# Mutating a nanobody against an Actinomycetes glyoxalase

The target was a glyoxalase from Actinomycetes: MRLHHVQVGCPRGGEDDARRFYGEGLGMVEVDKPPLLAGRGGCWFRSYADDRAGGRVVAAEIHVGVDVPATPGRRAHPALVVDHVQELEDIARRLRDLGFVVDTTERHTFPGYERFHAVDAAGNRVEVMAEAGAGRSGDR

The starting nanobody, numbered sequentially along its chain: QLQLVESGGGLVQAGGSMRLSCAASRNFNILSMGWHRQAPGKQRELVAKIMGGYPYYADSVKGRFTISRDNTKNTVYLQMNSLKVEDTAVYYCAAELVSDAEDYWGQGTQVTVSS

Here is the predicted structure of the unmutated complex.
């Protein structure tokens, strides 16, 4: 069993705000919805990892769907892993520059990781994390 | 600690208007801020809140109440128009933090709508 995607909600017409958070902020790539679903509104986002064979694989996928306003679950959220602590910090800075709430209160409370929580325009909580010390010597 | 300071409230005739305000005492990372109300003998119920960038309303107040946020401060306002006797309640400011599971509450302010 493996995770395919997580769906989160946005209000009708909230797709551009979602593009600011998931696209510009998180650095995810918007992908086309299947033609049968294209009329429903919303937008889909992927992140990719390189495989050793020189290709790309889908590492994470978020579906932003138009939803009648419902309160998101207070604790329910996706957690996205990035390769390096520097990337974690770059994302946090981009999200703050775009005007989103970024909370670092729990940065060091998950053993082996550094992390933050952020909130998209619709109130969906998203966690971003990196393994502690990842990329400090090798990727710079 | 987060503290919530409410202002506004009082007595108003049916069909009238009133504005409530609520300020957070410090600049915490707030997931949501808004208002609940409790009438005598009833359960506390959500009235309106701002979560992320969007407002949410209870069905009973849609079109009559408007919630707004001061973008420069952690302050929210509840504009209550076309007030009805059934809107009579204690109105509580409430907030949720991004990383905290607990709700924070103000002391409450009485709103009384007379016929």
């Amino acid at each position: 069993m493996r995770l395919h995607h997580v769906q989160v909600g946005c209000p009708r017409g909230g797709e551009d705000d979602a593009r600011r958070f998931y696209g510009e902020g998180l650095g995810m790539v918007e992908v086309d919805k299947p033609p049968l679903l294209a009329g429903r509104g919303g937008c889909w986002f992927r992140s990719y990892a390189d495989d050793r064979a020189g290709g790309r694989v889908v590492a994470a996928e978020i579906h932003v769907g138009v939803d009648v306003p419902a309160t998101p679950g207070r604790r329910a959220h996706p957690a996205l892993v990035v390769d390096h602590v520097q990337e974690l910090e770059d994302i946090a800075r981009r999200l703050r520059d775009l005007g989103f709430v970024v909370d670092t209160t729990e940065r060091h409370t998950f053993p082996g990781y550094e992390r933050f929580h952020a909130v998209d325009a619709a109130g969906n909580r998203v966690e971003v994390m990196a393994e502690a010390g990842a990329g400090r010597s090798g990727d710079r | 600690q987060l503290q919530l300071v409410e202002s506004g409230g009082g007595l108003v005739q049916a069909g009238g208007s009133m504005r409530l305000s609520c300020a957070a005492s410090r600049n915490f990372n707030i997931l949501s801020m808004g208002w609940h109300r409790q009438a005598p003998g009833k359960q506390r119920e959500l009235v309106a809140k701002i979560m992320g960038g969007y407002p949410y309303y209870a069905d009973s107040v849609k079109g009559r109440f408007t919630i707004s946020r001061d973008n420069t401060k952690n302050t929210v306002y509840l504009q209550m128009n076309s007030l009805k006797v059934e809107d009579t309640a204690v109105y509580y400011c409430a907030a949720e933090l991004v990383s905290d599971a607990e709700d924070y509450w103000g002391q409450g302010t009485q709103v009384t709508v007379s016929s």

Every structure and binding effect here was computed, and none was measured.

## CDR2 and its flanking loops

Round 1 was M51V, and for this variant the predicted binding affinity declined. The binder's M51, in CDR2, had rested against target P72 and G123. Valine is shorter and may have lacked the reach, but the mutant could not be placed reliably on the target, so that remained a guess. The starting design stayed the running best.

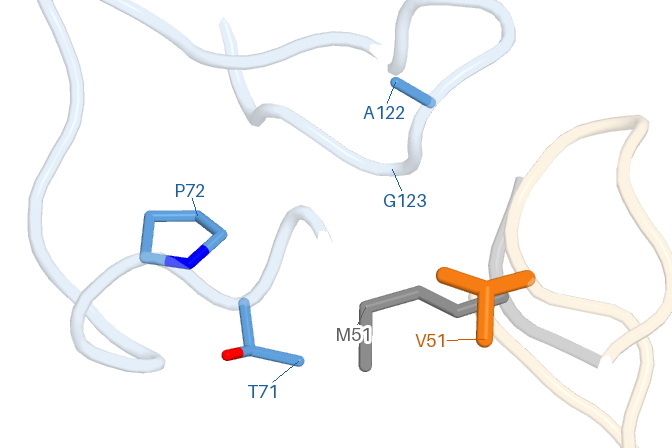
M51V near target P72 and G123, with the old side chain in gray, the new one in orange and target residues in blue. These views use one predicted model apiece and draw its polar contacts as dashes; the text follows the consensus of the predictions, so the two can differ.

Round 2, L31I+M51V+A101G: modelled binding held steady versus the running best. In CDR1, I31 kept leucine's contact with target V119 and added G123 and R125. The binder's V51 touched only P72, and its G101, in CDR3, lost a backbone hydrogen bond to target R74. Elsewhere, binder E102 gained a salt bridge to target R75, while binder Y56 lost its hydrogen bond to A122. Gains and losses may have cancelled, and nothing was kept.

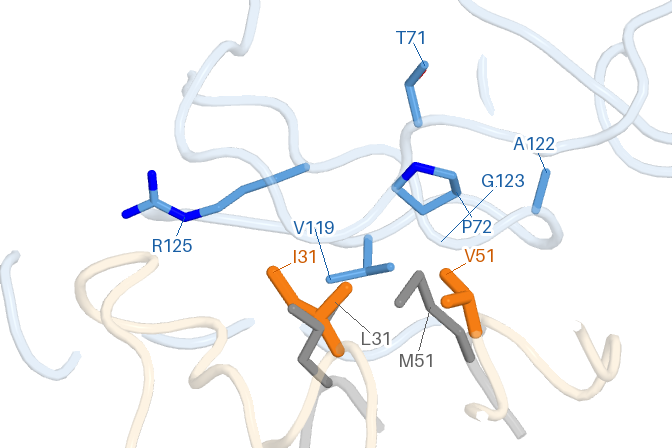
L31I and M51V among target P72, V119, G123 and R125.

Round 3 tested A101G alone, and predicted binding was preserved. This time the hydrogen bond to target R74 survived, as a backbone interaction can without a side chain, and binder S99 met target T105. Alanine's methyl group seemed dispensable, but the running best did not change.

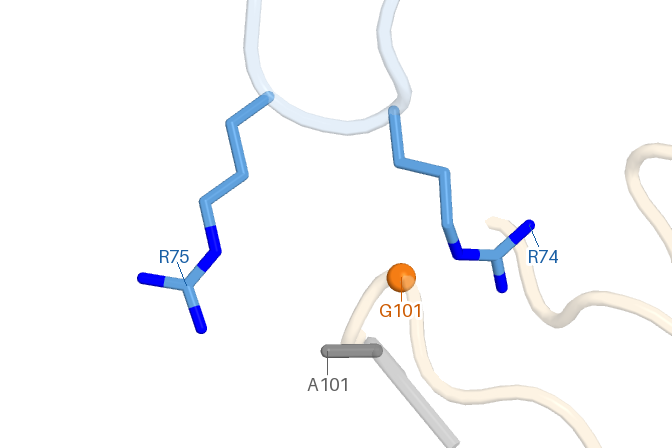
A101G beside target R74 and R75.

With L31I+G53W+A101G, in round 4, computed binding improved greatly. In CDR2, G53 had offered just a backbone hydrogen bond to target A121. Tryptophan kept it and laid its broad ring against target D17, G99, F100 and A121. The binder's I31 touched V119 and R125, while its G101 lost the bond to R74. Binder Y54 and S99 also gained contacts, and Y56 lost its hydrogen bond.

The surface covered by tryptophan was the likeliest explanation, although this round could not separate the mutations. All three were carried forward.

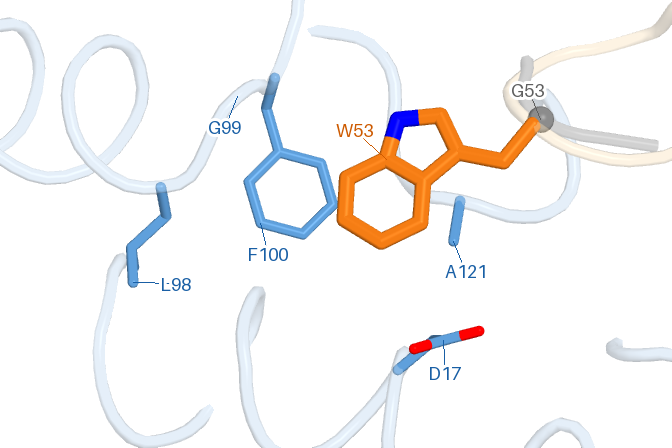
G53W with target D17, G99, F100 and A121.

Carrying N29T+Y56L+D100N, the binder of round 5 was predicted to be impaired relative to the running best. In CDR1, T29 still lay against target V101 and D103 but lacked asparagine's hydrogen bond to D103. In CDR2, L56 lost tyrosine's contact with target P69. In CDR3, N100 retained a backbone bond to target R75, though neighbouring S99 left target T105. Any of these losses could have mattered, and the set was discarded.

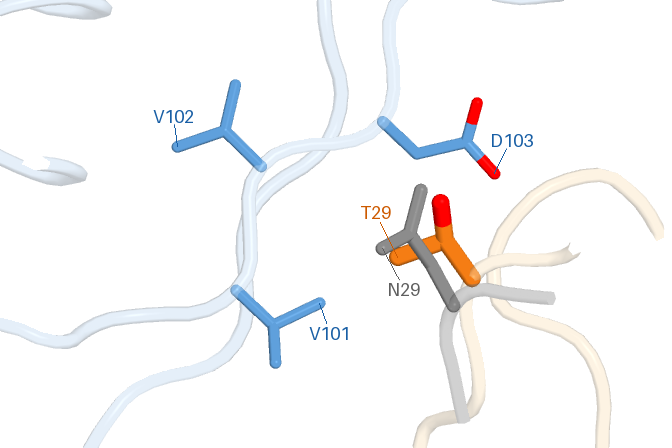
N29T beside target V101, V102 and D103.

The W53I variant of round 6 was dropped, as it was expected to bind far worse. Isoleucine kept the backbone bond and the contact with target A121, but no longer reached D17, G99 or F100. Being hydrophobic was apparently not enough: this patch seemed to need the breadth of tryptophan's flat ring.

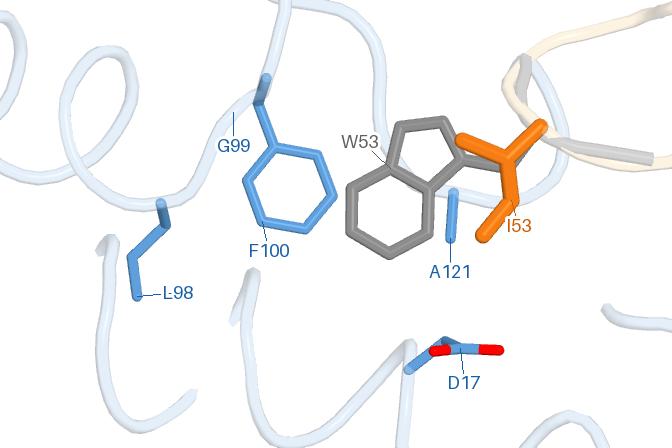
W53I with target D17, G99, F100 and A121.

For M51F, in round 7, the predicted affinity held steady. Methionine had by now been touching target P69 and G123, and phenylalanine touched only G123. In CDR3, E96 gained a salt bridge to target R74, the backbone bond to target R125 passed from S99 to L97, and V98 left target H117. It looked like an even exchange, and methionine stayed.

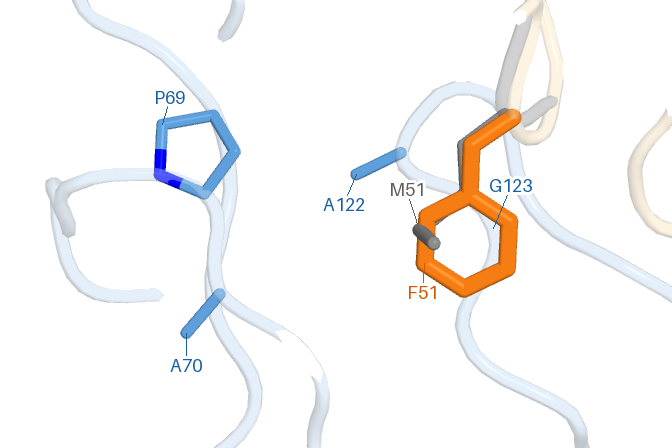
M51F near target P69, A70 and G123.

## CDR3 and the target loop around R74

Round 8, E96H: computed binding stayed level with the running best. The binder's glutamate had only grazed target G73 and R74. Histidine leaned on R74 and hydrogen-bonded to its backbone, while binder M51 lost touch with target G123. The closer local fit brought no net benefit and was not kept.

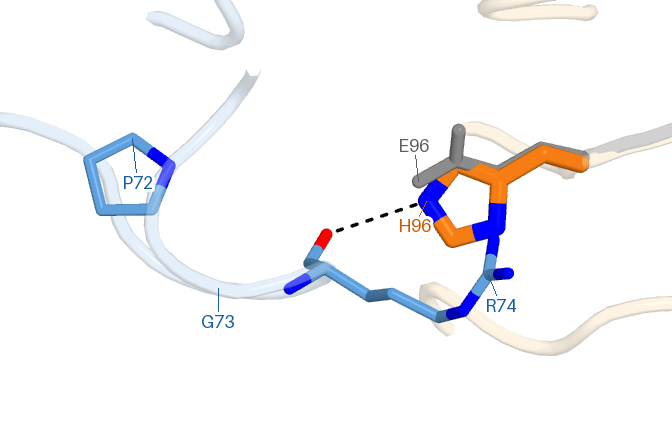
E96H beside target P72, G73 and R74.

Round 9 brought mutant E96L, and predicted binding was enhanced. Yet where glutamate had brushed the target, leucine made no lasting contact. Binder M51 gained target A70 and lost G123, while binder I31 and V98 lost V119 and H117, respectively. These contacts did not explain the gain. Perhaps it helped to remove a poorly paired charge near the interface, since charges are costly to withdraw from water. E96L joined the running best.

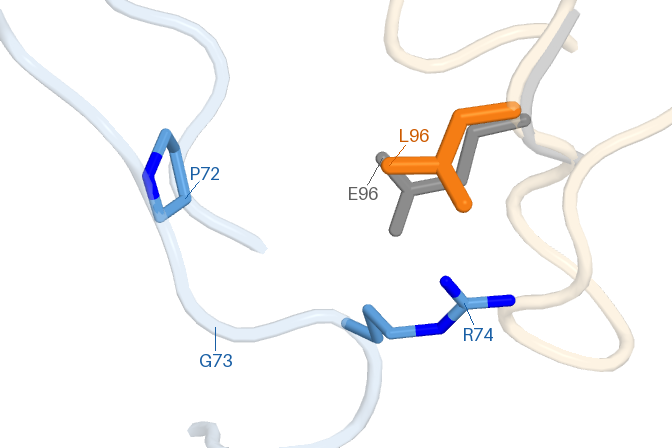
E96L with target P72, G73 and R74.

## CDR2 near target P11 and D17

As for Y54F, in round 10, modelled binding suffered. The binder's tyrosine had nestled against target P11, D17, A121 and A122, with a hydrogen bond to D17. Phenylalanine kept the other partners but lost D17 entirely. Because the two side chains differ only by a hydroxyl, that group's bond to the carboxylate probably mattered. Tyrosine was retained.

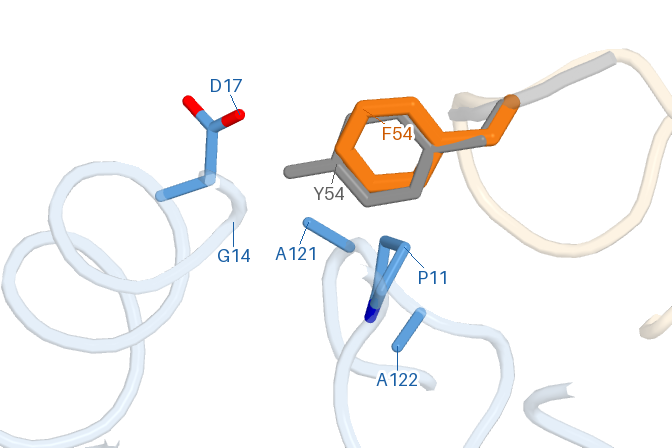
Y54F among target P11, D17, A121 and A122.

Carrying Y54R in round 11, the binder was severely impaired in predicted binding. You might have expected arginine to pair with target D17, but no salt bridge appeared, and only the P11 contact remained. Together with the previous round, this suggested that the site used both tyrosine's ring and its hydroxyl, and Y54 stayed.

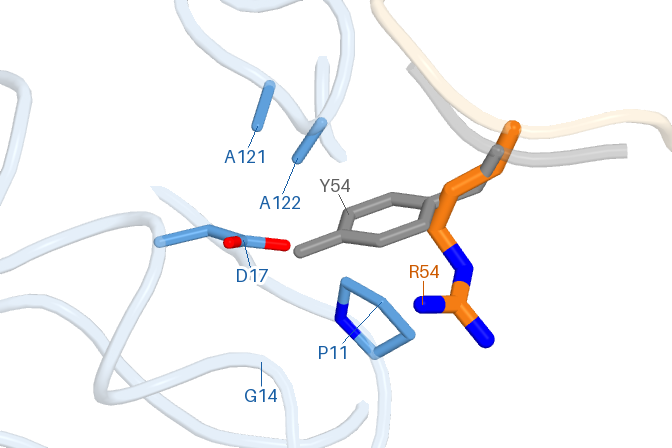
Y54R among target P11, D17, A121 and A122.

## CDR3 near target R75

Round 12's E102Y variant was predicted to bind worse and was set aside. The binder's glutamate had no stable partner on the target, whereas tyrosine lay against target R75. Binder I31 and V98 also gained contacts, though M51 lost target A70. The contacts gave no clear reason for the decline. Possibly a negative charge was useful near the target's R74 and R75 even without a fixed salt bridge.

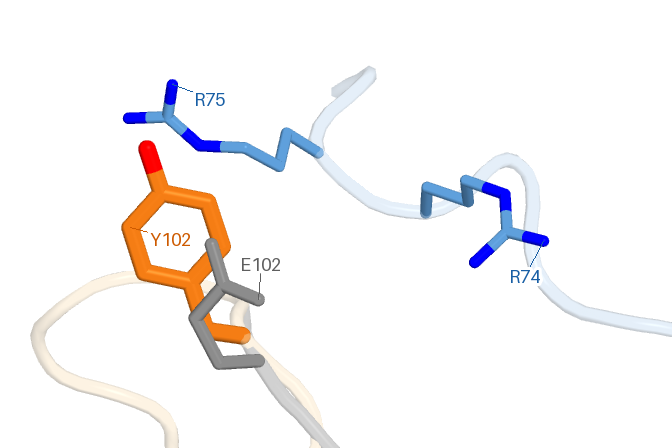
E102Y beside target R74 and R75.

## CDR2 between target P72 and F100

For G52N, in round 13, the computed affinity fell sharply. The binder's glycine had skimmed the target stretch from D120 to G123. Asparagine touched target V119 and hydrogen-bonded to the D120 backbone, but its neighbours paid: W53 lost target G99, and M51 lost A70. Despite further contacts gained in CDR1 and CDR3, a side chain here probably crowded the loop or altered its turn. Glycine stayed.

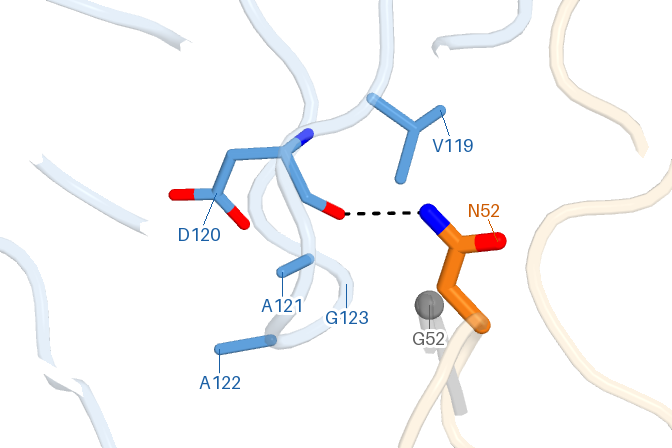
G52N along target V119 to G123.

Round 14, W53R: predicted binding deteriorated greatly versus the running best. Arginine formed a salt bridge with target D17, hydrogen-bonded to the backbones of L98 and G99, and held on to F100 and A121. However, it also came close to the positively charged target R20, and binder Y54 no longer pressed against D17. Repulsion and the loss of the ring plausibly outweighed the new polar bonds, and the mutation was rejected.

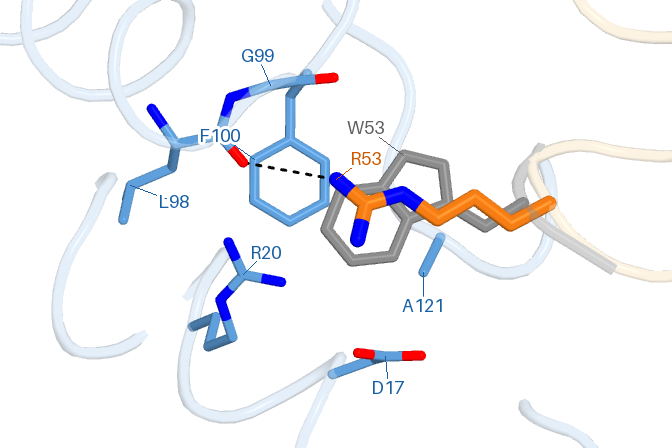
W53R with target D17, R20, L98, G99 and F100.

Round 15 returned to mutant M51V, and modelled binding was enhanced. Methionine had been touching target A70 and P72. Valine kept only P72, and binder I31 regained target V119. The smaller side chain may have let the neighbouring loops settle, though the contacts offered little more explanation. Recall that the same mutation was unfavourable in round 1, so its effect evidently depended on the mutations acquired since. V51 was carried forward.

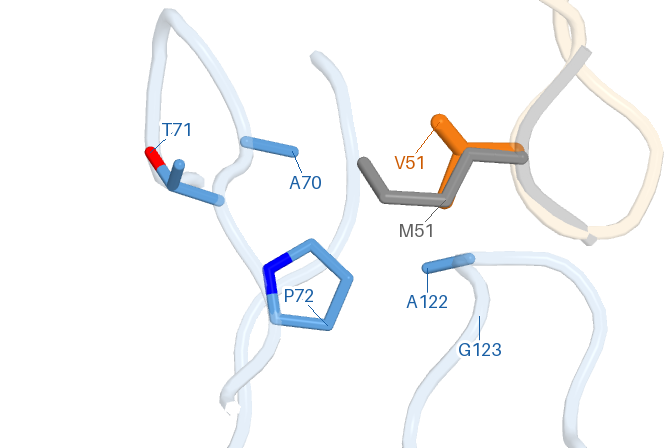
M51V near target A70, P72 and G123.

With W53L+Y56G+S99R, in round 16, predicted binding suffered badly. The binder's L53 held target A121 but lost D17, G99 and F100. Its G56 gave up tyrosine's faint contacts with target P11 and A70, and its R99 traded serine's contact with T105 for glancing encounters with target D103, T105, E106 and R125. The resemblance to W53I made position 53 the main suspect, without clearing the other two. None was kept.

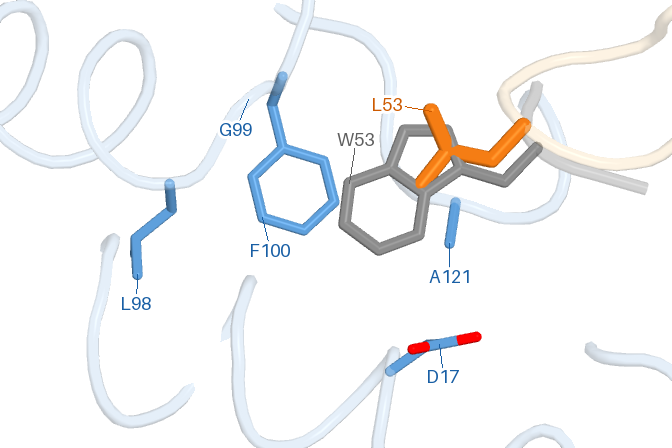
W53L with target D17, G99, F100 and A121.

Carrying W53R in round 17, now alongside V51, the binder was again predicted to be severely impaired. Arginine replaced tryptophan's ring contact with target D17 by a salt bridge and bonded to the L98 backbone, but it lost G99 and still sat near target R20. Contacts gained by binder I31, Y56 and S99 did not rescue it, and tryptophan remained.

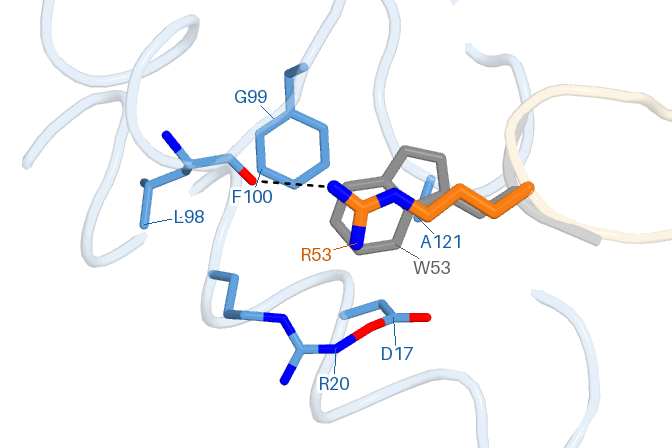
W53R with target D17, R20, L98, F100 and A121.

## The whole interface

The best design came from round 15. It carried L31I+M51V+G53W+E96L+A101G and was predicted to bind far better than the start, with a confidently modelled interface.

Its sequence: QLQLVESGGGLVQAGGSMRLSCAASRNFNIISMGWHRQAPGKQRELVAKIVGWYPYYADSVKGRFTISRDNTKNTVYLQMNSLKVEDTAVYYCAALLVSDGEDYWGQGTQVTVSS

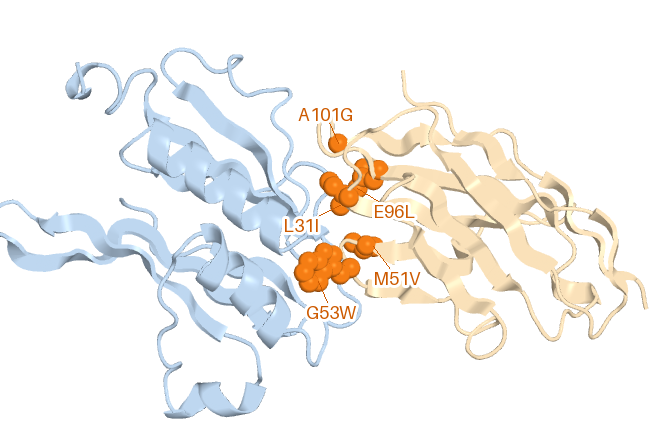
The final complex, with the target in pale blue, the binder in pale orange and the side chains that differ from the start as orange spheres.

So what did this target want from a binder? Above all, the predictions favoured three consecutive CDR2 residues: glycine at 52, where room seemed scarce; tryptophan at 53, spanning target D17, G99, F100 and A121; and tyrosine at 54, with its ring against P11, A121 and A122 and its hydroxyl bonded to D17. They also favoured leucine over glutamate at binder position 96, and a compact valine at 51 once the other mutations were present.

Around that core, binder N29 hydrogen-bonded to target D103, the hydrophobic I31 and V98 covered target V119, and the small S99 touched target T105. The CDR3 backbone bonded to target R75 and R125, and the binder's own D103 formed a salt bridge with target R74. None of these supporting positions was tested alone, so their preferences were less certain.

The predictions argued against aliphatic or positively charged replacements at 53, losing the hydroxyl or the ring at 54, asparagine at 52 and tyrosine at 102. Several of those mutations made attractive new contacts and still lowered predicted binding, so each new contact had to be weighed against what it displaced.